# Editing a minibinder against tRNA-uridine aminocarboxypropyltransferase

The target is tRNA-uridine aminocarboxypropyltransferase from Chlamydiota.

Target sequence: MPSFPPTIILRHRKENLKKCSLRGLEERDDMLFFRYPIPDFGDIDFNKYVLLSLDGEELSEKDGDKGVVLIDGTWRYAQKMVENTTEFRDIPRRRLPEGYTTAYPRCQTECPDPEAGLASVEALYVAYSILGRDTTGILDNYHWKKAFLKKNAALLLGSGLA

Starting binder sequence: NLPLRMSPKEEKFYSPFLALVKEKLKKASGGERARILKRARRKAKVYLQLVRDDQEEEYRRRHQ

Modelled complex:
């Protein structure tokens, strides 16, 4: 029996599911996918959750019994998705530690987004690693899996051991 | 312990990680030690496979 609530993923309705970095994870027992703007969360107890965000307290092993909410969308859309999803407004925000680098190619010659962060699947993997959770299968459909693991080896190996 | 046979490349890759695990185990007791070992073994399995995949790919390039 898992000792933590399932991961909640809110996906923007315009997302191309064939190109989404979270493609293939929809069948997992530990993950629940919802579509913005009108998600039906049912009886989920959001008091048991933290929200992955660019701001807030740094995510750590202290959050190990918490469920994770992940916004699957661009950072610009993600802010609006949180603002318009009332269930998410009071969830404590947690940011990932600095130093993780994306393997996702966002730009060929010049990157127009200087604040480019981790792909959704990369952020999820890092969060599970920090929280000491089994990361098996999370990157199985991610084209850049090997590059991501290599770029971040020192940080990933050292995370979540306590 | 991690009962793995390691090549020199694998040992170089893993040496800082194994030192970190050893340090954490010195400070831990009981169930905490078991948890640290379980988590460390999972991480080692991921990265050992990654290193071995790279070695196999290099071998194929040299012999094709």
């Amino acid at each position: 029996m898992p000792s933590f609530p399932p991961t909640i993923i809110l996906r923007h309705r315009k997302e191309n599911l064939k190109k989404c970095s979270l493609r293939g994870l929809e069948e997992r027992d530990d993950m629940l996918f919802f579509r913005y703007p009108i998600p039906d969360f049912g009886d989920i107890d959001f008091n048991k959750y933290v929200l992955l965000s660019l701001d807030g307290e740094e995510l750590s092993e202290k959050d190990g019994d918490k469920g994770v909410v992940l916004i699957d969308g661009t950072w610009r859309y993600a802010q609006k998705m949180v603002e318009n999803t009332t269930e998410f407004r009071d969830i404590p925000r947690r940011r990932l530690p600095e130093g993780y680098t994306t393997a996702y190619p966002r730009c060929q010659t010049e990157c127009p987004d200087p604040e480019a962060g981790l792909a959704s699947v990369e952020a999820l993997y890092v969060a599970y690693s920090i929280l000491g959770r089994d990361t098996t299968g999370i990157l199985d459909n991610y084209h850049w899996k090997k590059a991501f693991l290599k770029k971040n080896a020192a940080l990933l190996l050292g995370s979540g051991l306590a | 312990n991690l009962p793995l046979r390691m090549s020199p490349k694998e040992e170089k890759f893993y040496s800082p990680f194994l030192a970190l695990v050893k340090e954490k185990l010195k400070k831990a007791s009981g169930g905490e030690r078991a948890r640290i070992l379980k988590r460390a073994r999972r991480k080692a399995k991921v990265y050992l496979q990654l290193v071995r995949d790279d070695q196999e790919e290099e071998y194929r390039r040299r012999h094709q």

All structures here are computed, so every effect on binding is a prediction rather than a measurement.

## Mutant 1

After the binder edits arginine 42 to tyrosine and valine 46 to leucine, is predicted binding up, down or flat? Down, so the starting design remains the incumbent.

On the binder's second helix, Arg42 rests against target Asp134, while Val46 grazes target Tyr125 and Leu149. The mutant cannot be placed reliably on the target. Losing a positive charge beside aspartate may matter, as may leucine's extra bulk.

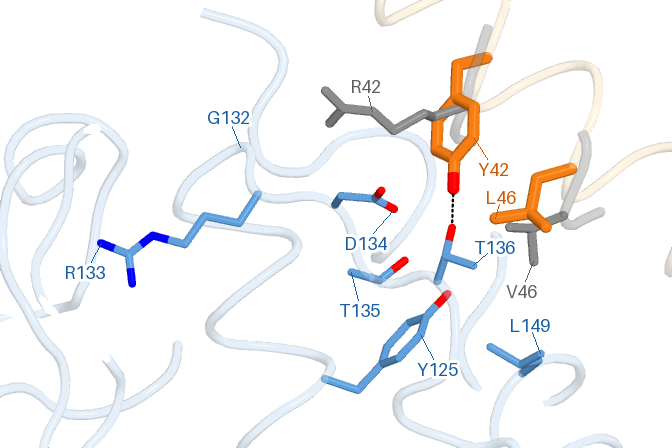
Arginine 42 to tyrosine and valine 46 to leucine, old side chains gray and new orange, with target residues including Tyr125, Asp134 and Leu149 in blue. Here and below, any dashes link polar atoms that lie close in one sampled model; the text counts only contacts that most of the models share.

## Mutant 2

Is the mutant with phenylalanine 13 to aspartate and lysine 27 to glycine a poorer binder than the incumbent? No, it is predicted to be better, and both edits carry forward.

Neither first-helix position touches the target steadily, before or after, and binder Lys24 loses its contact with target Leu161. The contacts do not explain this gain.

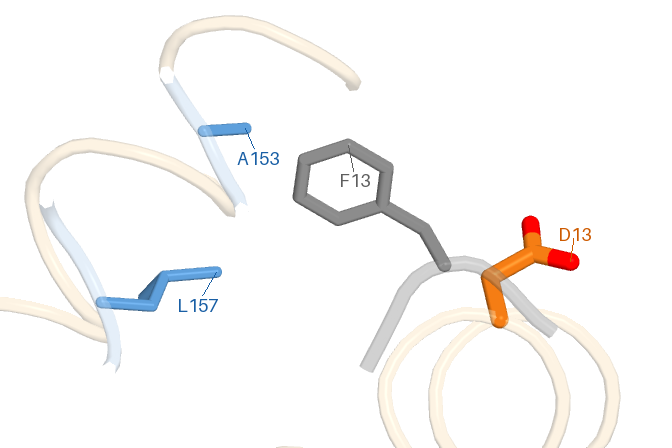
Phenylalanine 13 to aspartate, with target Ala153 and Leu157.

## Mutant 3

Do tyrosine 14 to phenylalanine and tyrosine 47 to phenylalanine hurt binding? No, they are predicted to help, and this mutant becomes the incumbent.

Each edit removes a hydroxyl and keeps the ring. On the first helix, Phe14 still lies against target Leu157. On the second, Phe47 gives up a hydrogen bond to the backbone of target Leu149, but keeps its packing against Leu149, Ala153 and Leu157 and adds Leu156. Binder Phe17 and Lys43 gain packing against target Leu161 and Leu156, respectively. This leucine-rich surface may prefer wholly nonpolar rings, though neither edit can be credited alone.

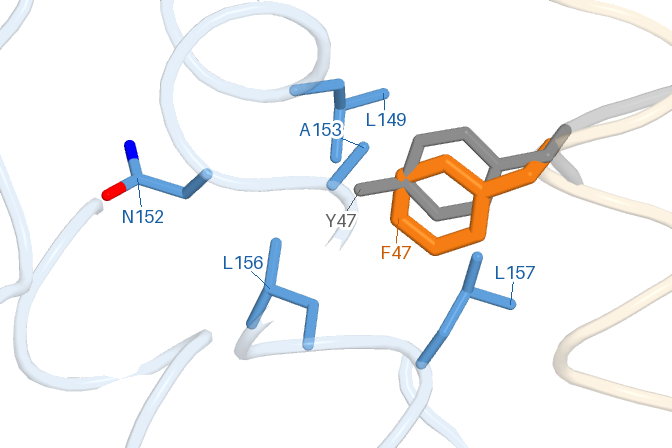
Tyrosine 47 to phenylalanine, with target Leu149, Ala153, Leu156 and Leu157.

## Mutant 4

Would leucine 48 to phenylalanine and aspartate 54 to leucine make the binder better? Probably, yes: predicted binding improves, and both edits join the incumbent.

Both sit on the second helix, where position 48 has no lasting target contact in either form. Position 54 trades a salt bridge with target Lys150 for packing against it, plausibly along lysine's hydrocarbon stem. Binder Lys9 gains a hydrogen bond to that lysine's backbone, and binder Asp13 now meets target Ala153 and Ala154.

Meanwhile, Phe47 loses target Leu149 and Leu156, and Leu50 loses target Lys150. Closer engagement of the first helix may outweigh these losses.

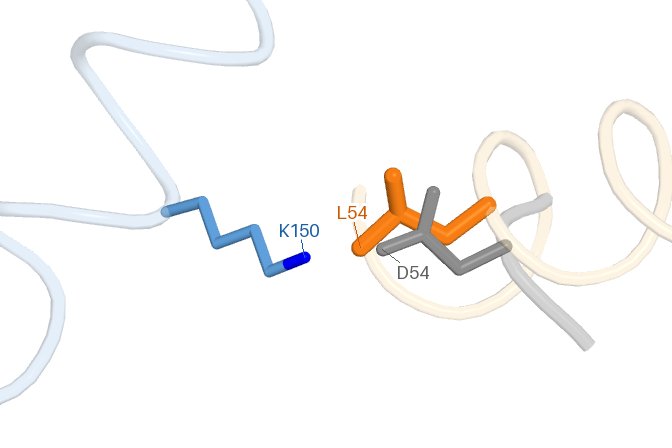
Aspartate 54 to leucine, with target Lys150.

## Mutant 5

Would arginine 35 to glutamine and leucine 50 to alanine disrupt binding? Yes, predicted binding is badly disrupted, and the incumbent stays.

On the incumbent's second helix, Arg35 hydrogen-bonds to the backbone of the target's last residue, Ala162, and Leu50 leans on target Lys146 and Leu149. The mutant has no convincing bound arrangement. Both replacements are shorter and may fail to reach those partners.

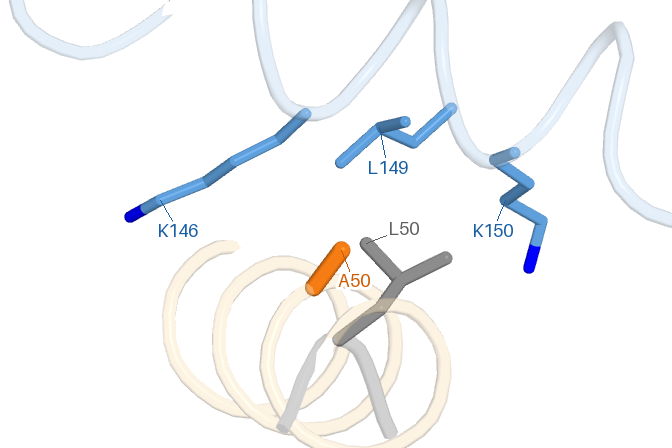
Leucine 50 to alanine, with target Lys146, Leu149 and Lys150.

## Mutant 6

Up, down or flat: where does predicted binding go after phenylalanine 17 to leucine and glutamate 57 to isoleucine? Far down, so neither edit is kept.

Binder Phe17 spans target Leu157 and Leu161 from the first helix, while Glu57 on the second forms a salt bridge with target Lys146. The mutant's placement is uncertain, but leucine may cover less of that patch than a ring does, and isoleucine cannot pair with a charge.

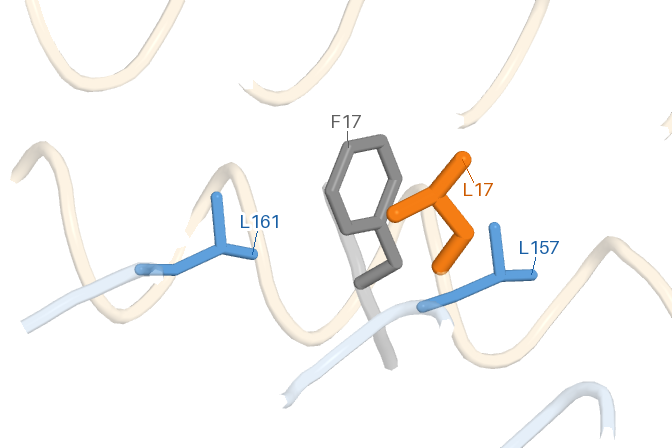
Phenylalanine 17 to leucine, with target Leu157 and Leu161.

## Mutant 7

Is the mutant with aspartate 13 to tyrosine and arginine 39 to tyrosine a poorer binder than the incumbent? Yes, it is predicted to be far poorer and is set aside.

In the incumbent, Arg39 on the second helix touches target Gly132 and Leu161 and hydrogen-bonds to the backbone of Gly160. In the mutant the binder shifts: Tyr39 only brushes target Glu61, and position 13 moves from target Ala153 and Ala154 to Leu157. Binder Phe14 and Phe17 lose that leucine, and Lys9 loses its hydrogen bond.

Binder Lys24, Lys38 and Arg42 find new polar partners in target Ala162, Asp65 and Ser3, respectively, but these apparently cannot replace the lost contacts.

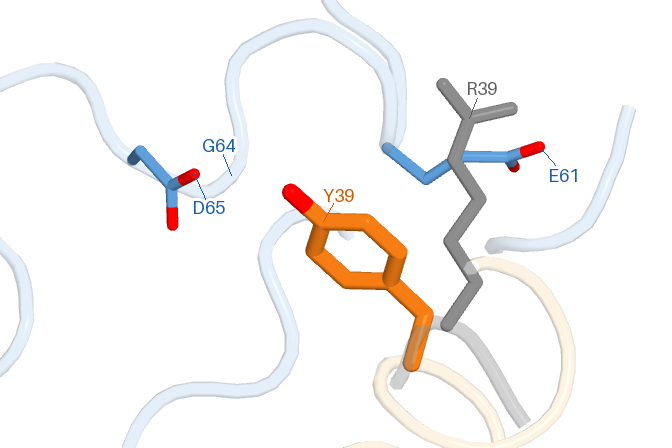
Arginine 39 to tyrosine, the old binder overlaid on the new pose, with target Glu61, Gly64 and Asp65.

## Mutant 8

Do phenylalanine 17 to tyrosine and arginine 42 to glutamate hurt binding? Yes, predicted binding suffers greatly, and the incumbent stands.

Binder Arg42 hydrogen-bonds to the backbone of target Gly132 and sits against Asp134. Glutamate would put a negative charge beside that aspartate, while Tyr17 would bring a hydroxyl toward target Leu157 and Leu161. Either could be costly, though the mutant gives no trustworthy complex to inspect.

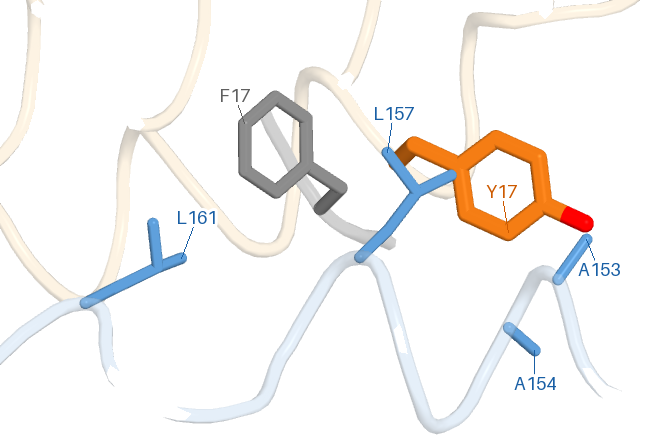
Phenylalanine 17 to tyrosine, with target Ala153, Ala154, Leu157 and Leu161.

## Mutant 9

Would aspartate 13 to methionine and alanine 40 to tryptophan make the binder better? Probably not; the prediction looks far worse, and both edits are dropped.

Binder Asp13 fits against target Ala153 and Ala154, and Ala40 on the second helix just reaches target Leu161. The mutant finds no dependable position. Tryptophan may be too large for alanine's space, though replacing Asp13 could also contribute.

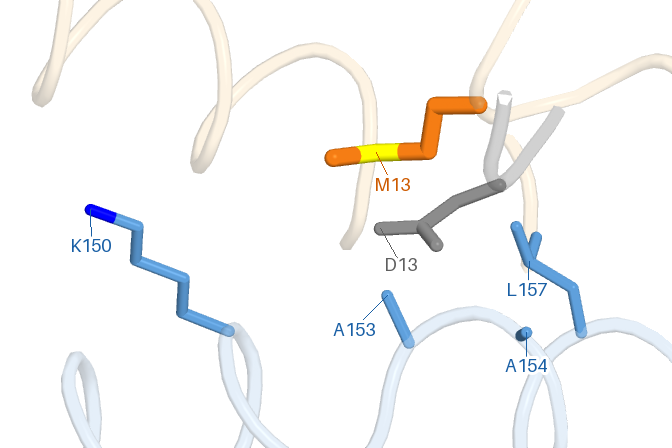
Aspartate 13 to methionine, with target Lys150, Ala153, Ala154 and Leu157.

## Mutant 10

Would phenylalanine 14 to isoleucine and leucine 50 to glutamate disrupt binding? Yes, severely in the prediction, leaving the incumbent unchanged.

The edits remove the ring that meets target Leu157 and the leucine that meets target Lys146 and Leu149. Glutamate might seem a good partner for the lysine, but it probably suits Leu149 poorly. The new contacts are unknown because the mutant's placement is unreliable.

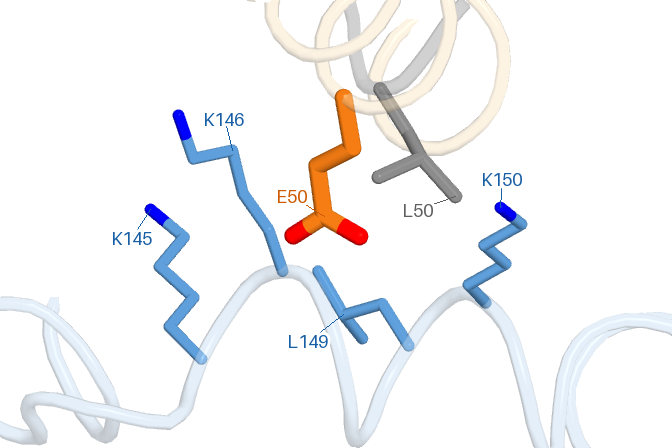
Leucine 50 to glutamate, the mutant overlaid on the incumbent's pose, with target Lys146, Leu149 and Lys150.

## Mutant 11

After isoleucine 36 to valine and glutamate 57 to methionine, is predicted binding up, down or flat? Sharply down, so the incumbent holds.

Binder Ile36, on the second helix, only skims target Leu161, and valine trims it by one carbon. Methionine removes the charge that pairs with target Lys146. No clear bound arrangement emerges. The lost salt bridge is a suspect, as in mutant 6, but neither mutant isolates it.

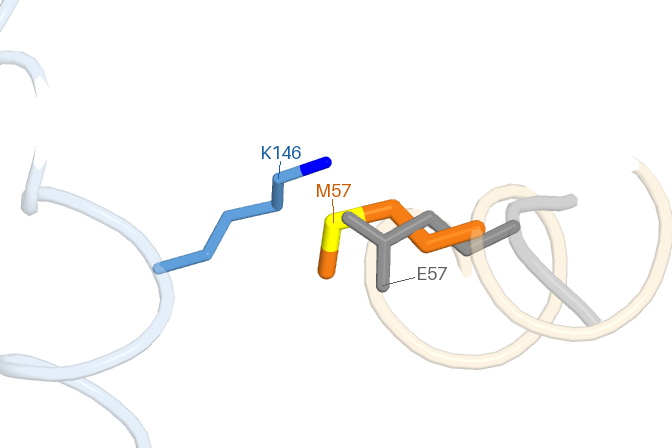
Glutamate 57 to methionine, the mutant overlaid on the incumbent's pose, with target Lys146.

## Mutant 12

Does arginine 35 to methionine with alanine 40 to glutamate give a poorer binder than the incumbent? Yes, a much poorer one is predicted, and neither edit survives.

Methionine's side chain cannot reproduce arginine's hydrogen bond to target Ala162, and Glu40 would place a charge near nonpolar target Leu161. Both could unsettle the hold on the target's tail, although where this mutant sits is unresolved.

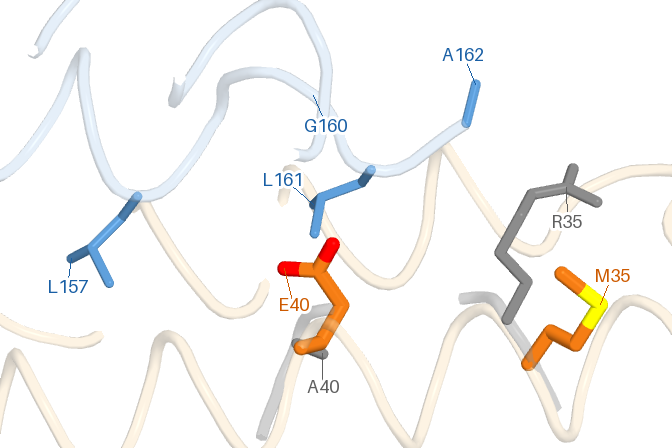
Arginine 35 to methionine and alanine 40 to glutamate, overlaid on the incumbent's pose, with target Leu157, Gly160, Leu161 and Ala162.

## Mutant 13

Do isoleucine 36 to aspartate and glutamate 57 to threonine hurt binding? Yes, modeled binding is far weaker, and the incumbent remains.

The binder sits differently on the target. Asp36 lacks even isoleucine's light touch on target Leu161, and Thr57 rests against target Lys145 and Lys146 without the salt bridge. Packing alone may be a poor substitute for charge here, and both new residues also tend to favor helices less.

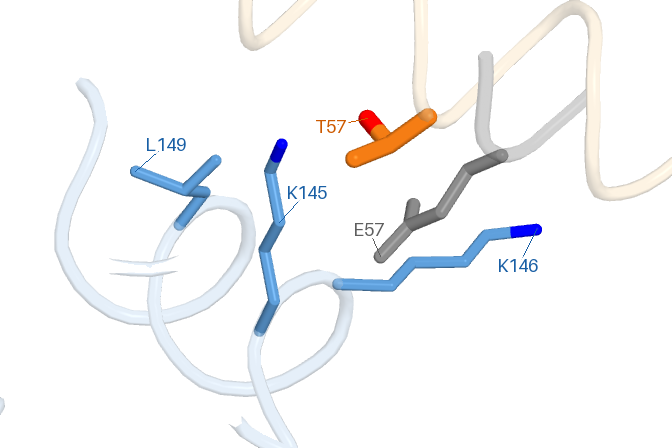
Glutamate 57 to threonine, the old binder overlaid on the new pose, with target Lys145, Lys146 and Leu149.

## Mutant 14

Would aspartate 13 to lysine and leucine 54 to alanine improve the binder? Probably not; predicted binding looks far worse, and the edits are discarded.

Where Asp13 nestles against target Ala153 and Ala154, Lys13 only grazes them, along with Lys150 and Leu157. Ala54 loses the packing on target Lys150, and binder Lys9 loses its hydrogen bond there.

Binder Arg39 gains a hydrogen bond to the backbone of target Gly132, and binder Arg60 no longer lies near the like charge of target Lys146. The loosening around target Lys150 seems to outweigh both benefits.

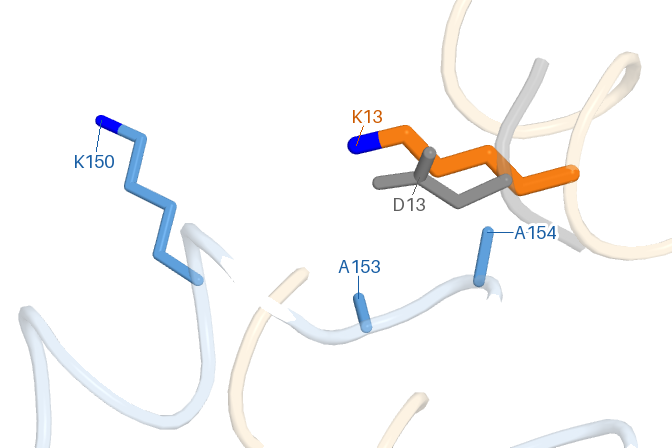
Aspartate 13 to lysine, with target Lys150, Ala153 and Ala154.

## Mutant 15

Would phenylalanine 14 to glutamine and phenylalanine 47 to isoleucine disrupt binding? Yes, a large loss is predicted, so the incumbent is kept.

Both binder rings press on target Leu157, and Phe47 also covers target Ala153. The mutant yields no reliable complex. Polar glutamine and smaller, branched isoleucine probably cannot supply the same broad nonpolar surface.

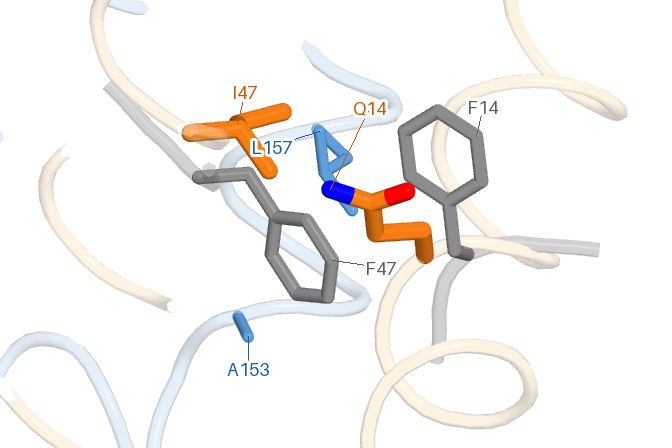
Phenylalanine 47 to isoleucine and phenylalanine 14 to glutamine, overlaid on the incumbent's pose, with target Ala153 and Leu157.

## Mutant 16

With phenylalanine 14 to alanine and isoleucine 36 to leucine, is predicted binding up, down or flat? Steeply down, and neither edit is adopted.

Leucine merely reshapes a side chain at the edge of target Leu161, whereas alanine removes the whole ring facing target Leu157. The mutant's position is uncertain. The missing ring is the likelier cause, consistent with mutants 10 and 15, though each includes a second edit.

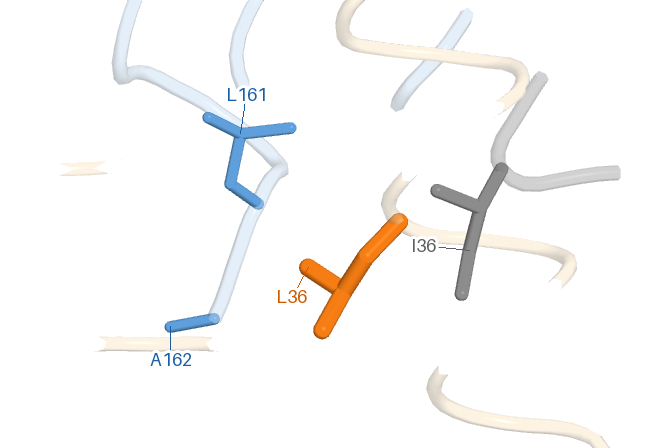
Isoleucine 36 to leucine, with target Leu161 and Ala162.

## What this target wants

The best design is mutant 4, predicted to bind far better than the start. It carries phenylalanine 13 to aspartate, tyrosine 14 to phenylalanine, lysine 27 to glycine, tyrosine 47 to phenylalanine, leucine 48 to phenylalanine and aspartate 54 to leucine.

Final binder sequence: NLPLRMSPKEEKDFSPFLALVKEKLKGASGGERARILKRARRKAKVFFQLVRDLQEEEYRRRHQ

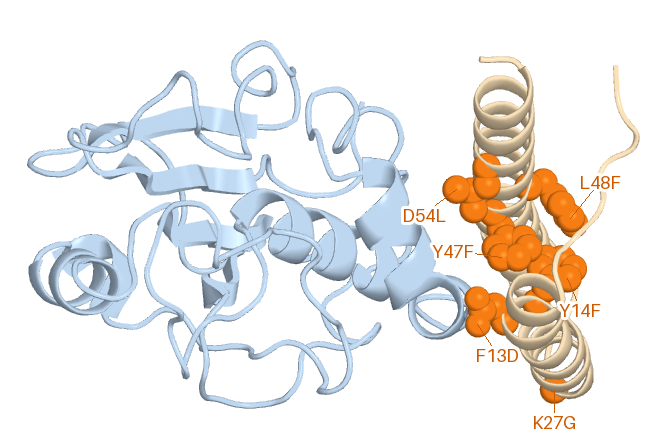
The final complex, target pale blue and binder pale orange, with side chains that differ from the start as orange spheres.

The predictions favor a nonpolar center: phenylalanines at binder positions 14, 17 and 47 around target Leu157, with binder Leu20 against target Gly158 and Leu161.

On one side, they favor long, positive hydrogen-bond donors. Binder Arg35, Arg39 and Lys43 hold backbone along the target's tail, Lys43 also bonds to target Ser129 and Ser159, and binder Arg42 meets target Gly132 and Asp134. On the other side, they favor binder leucines at 50 and 54 against target Lys146, Leu149 and Lys150, with Glu57 pairing with target Lys146. Binder Lys9 and Asp13 extend the interface to target Lys150, Ala153 and Ala154.

Because the edits come in pairs, advice on any single position is an inference. Still, the predictions argue against shrinking the central rings or making them polar, replacing the interface arginines or Asp13, and shortening the leucines at 50 and 54. They also disfavor neutralizing position 57, charging position 50, and adding bulk or charge at position 40.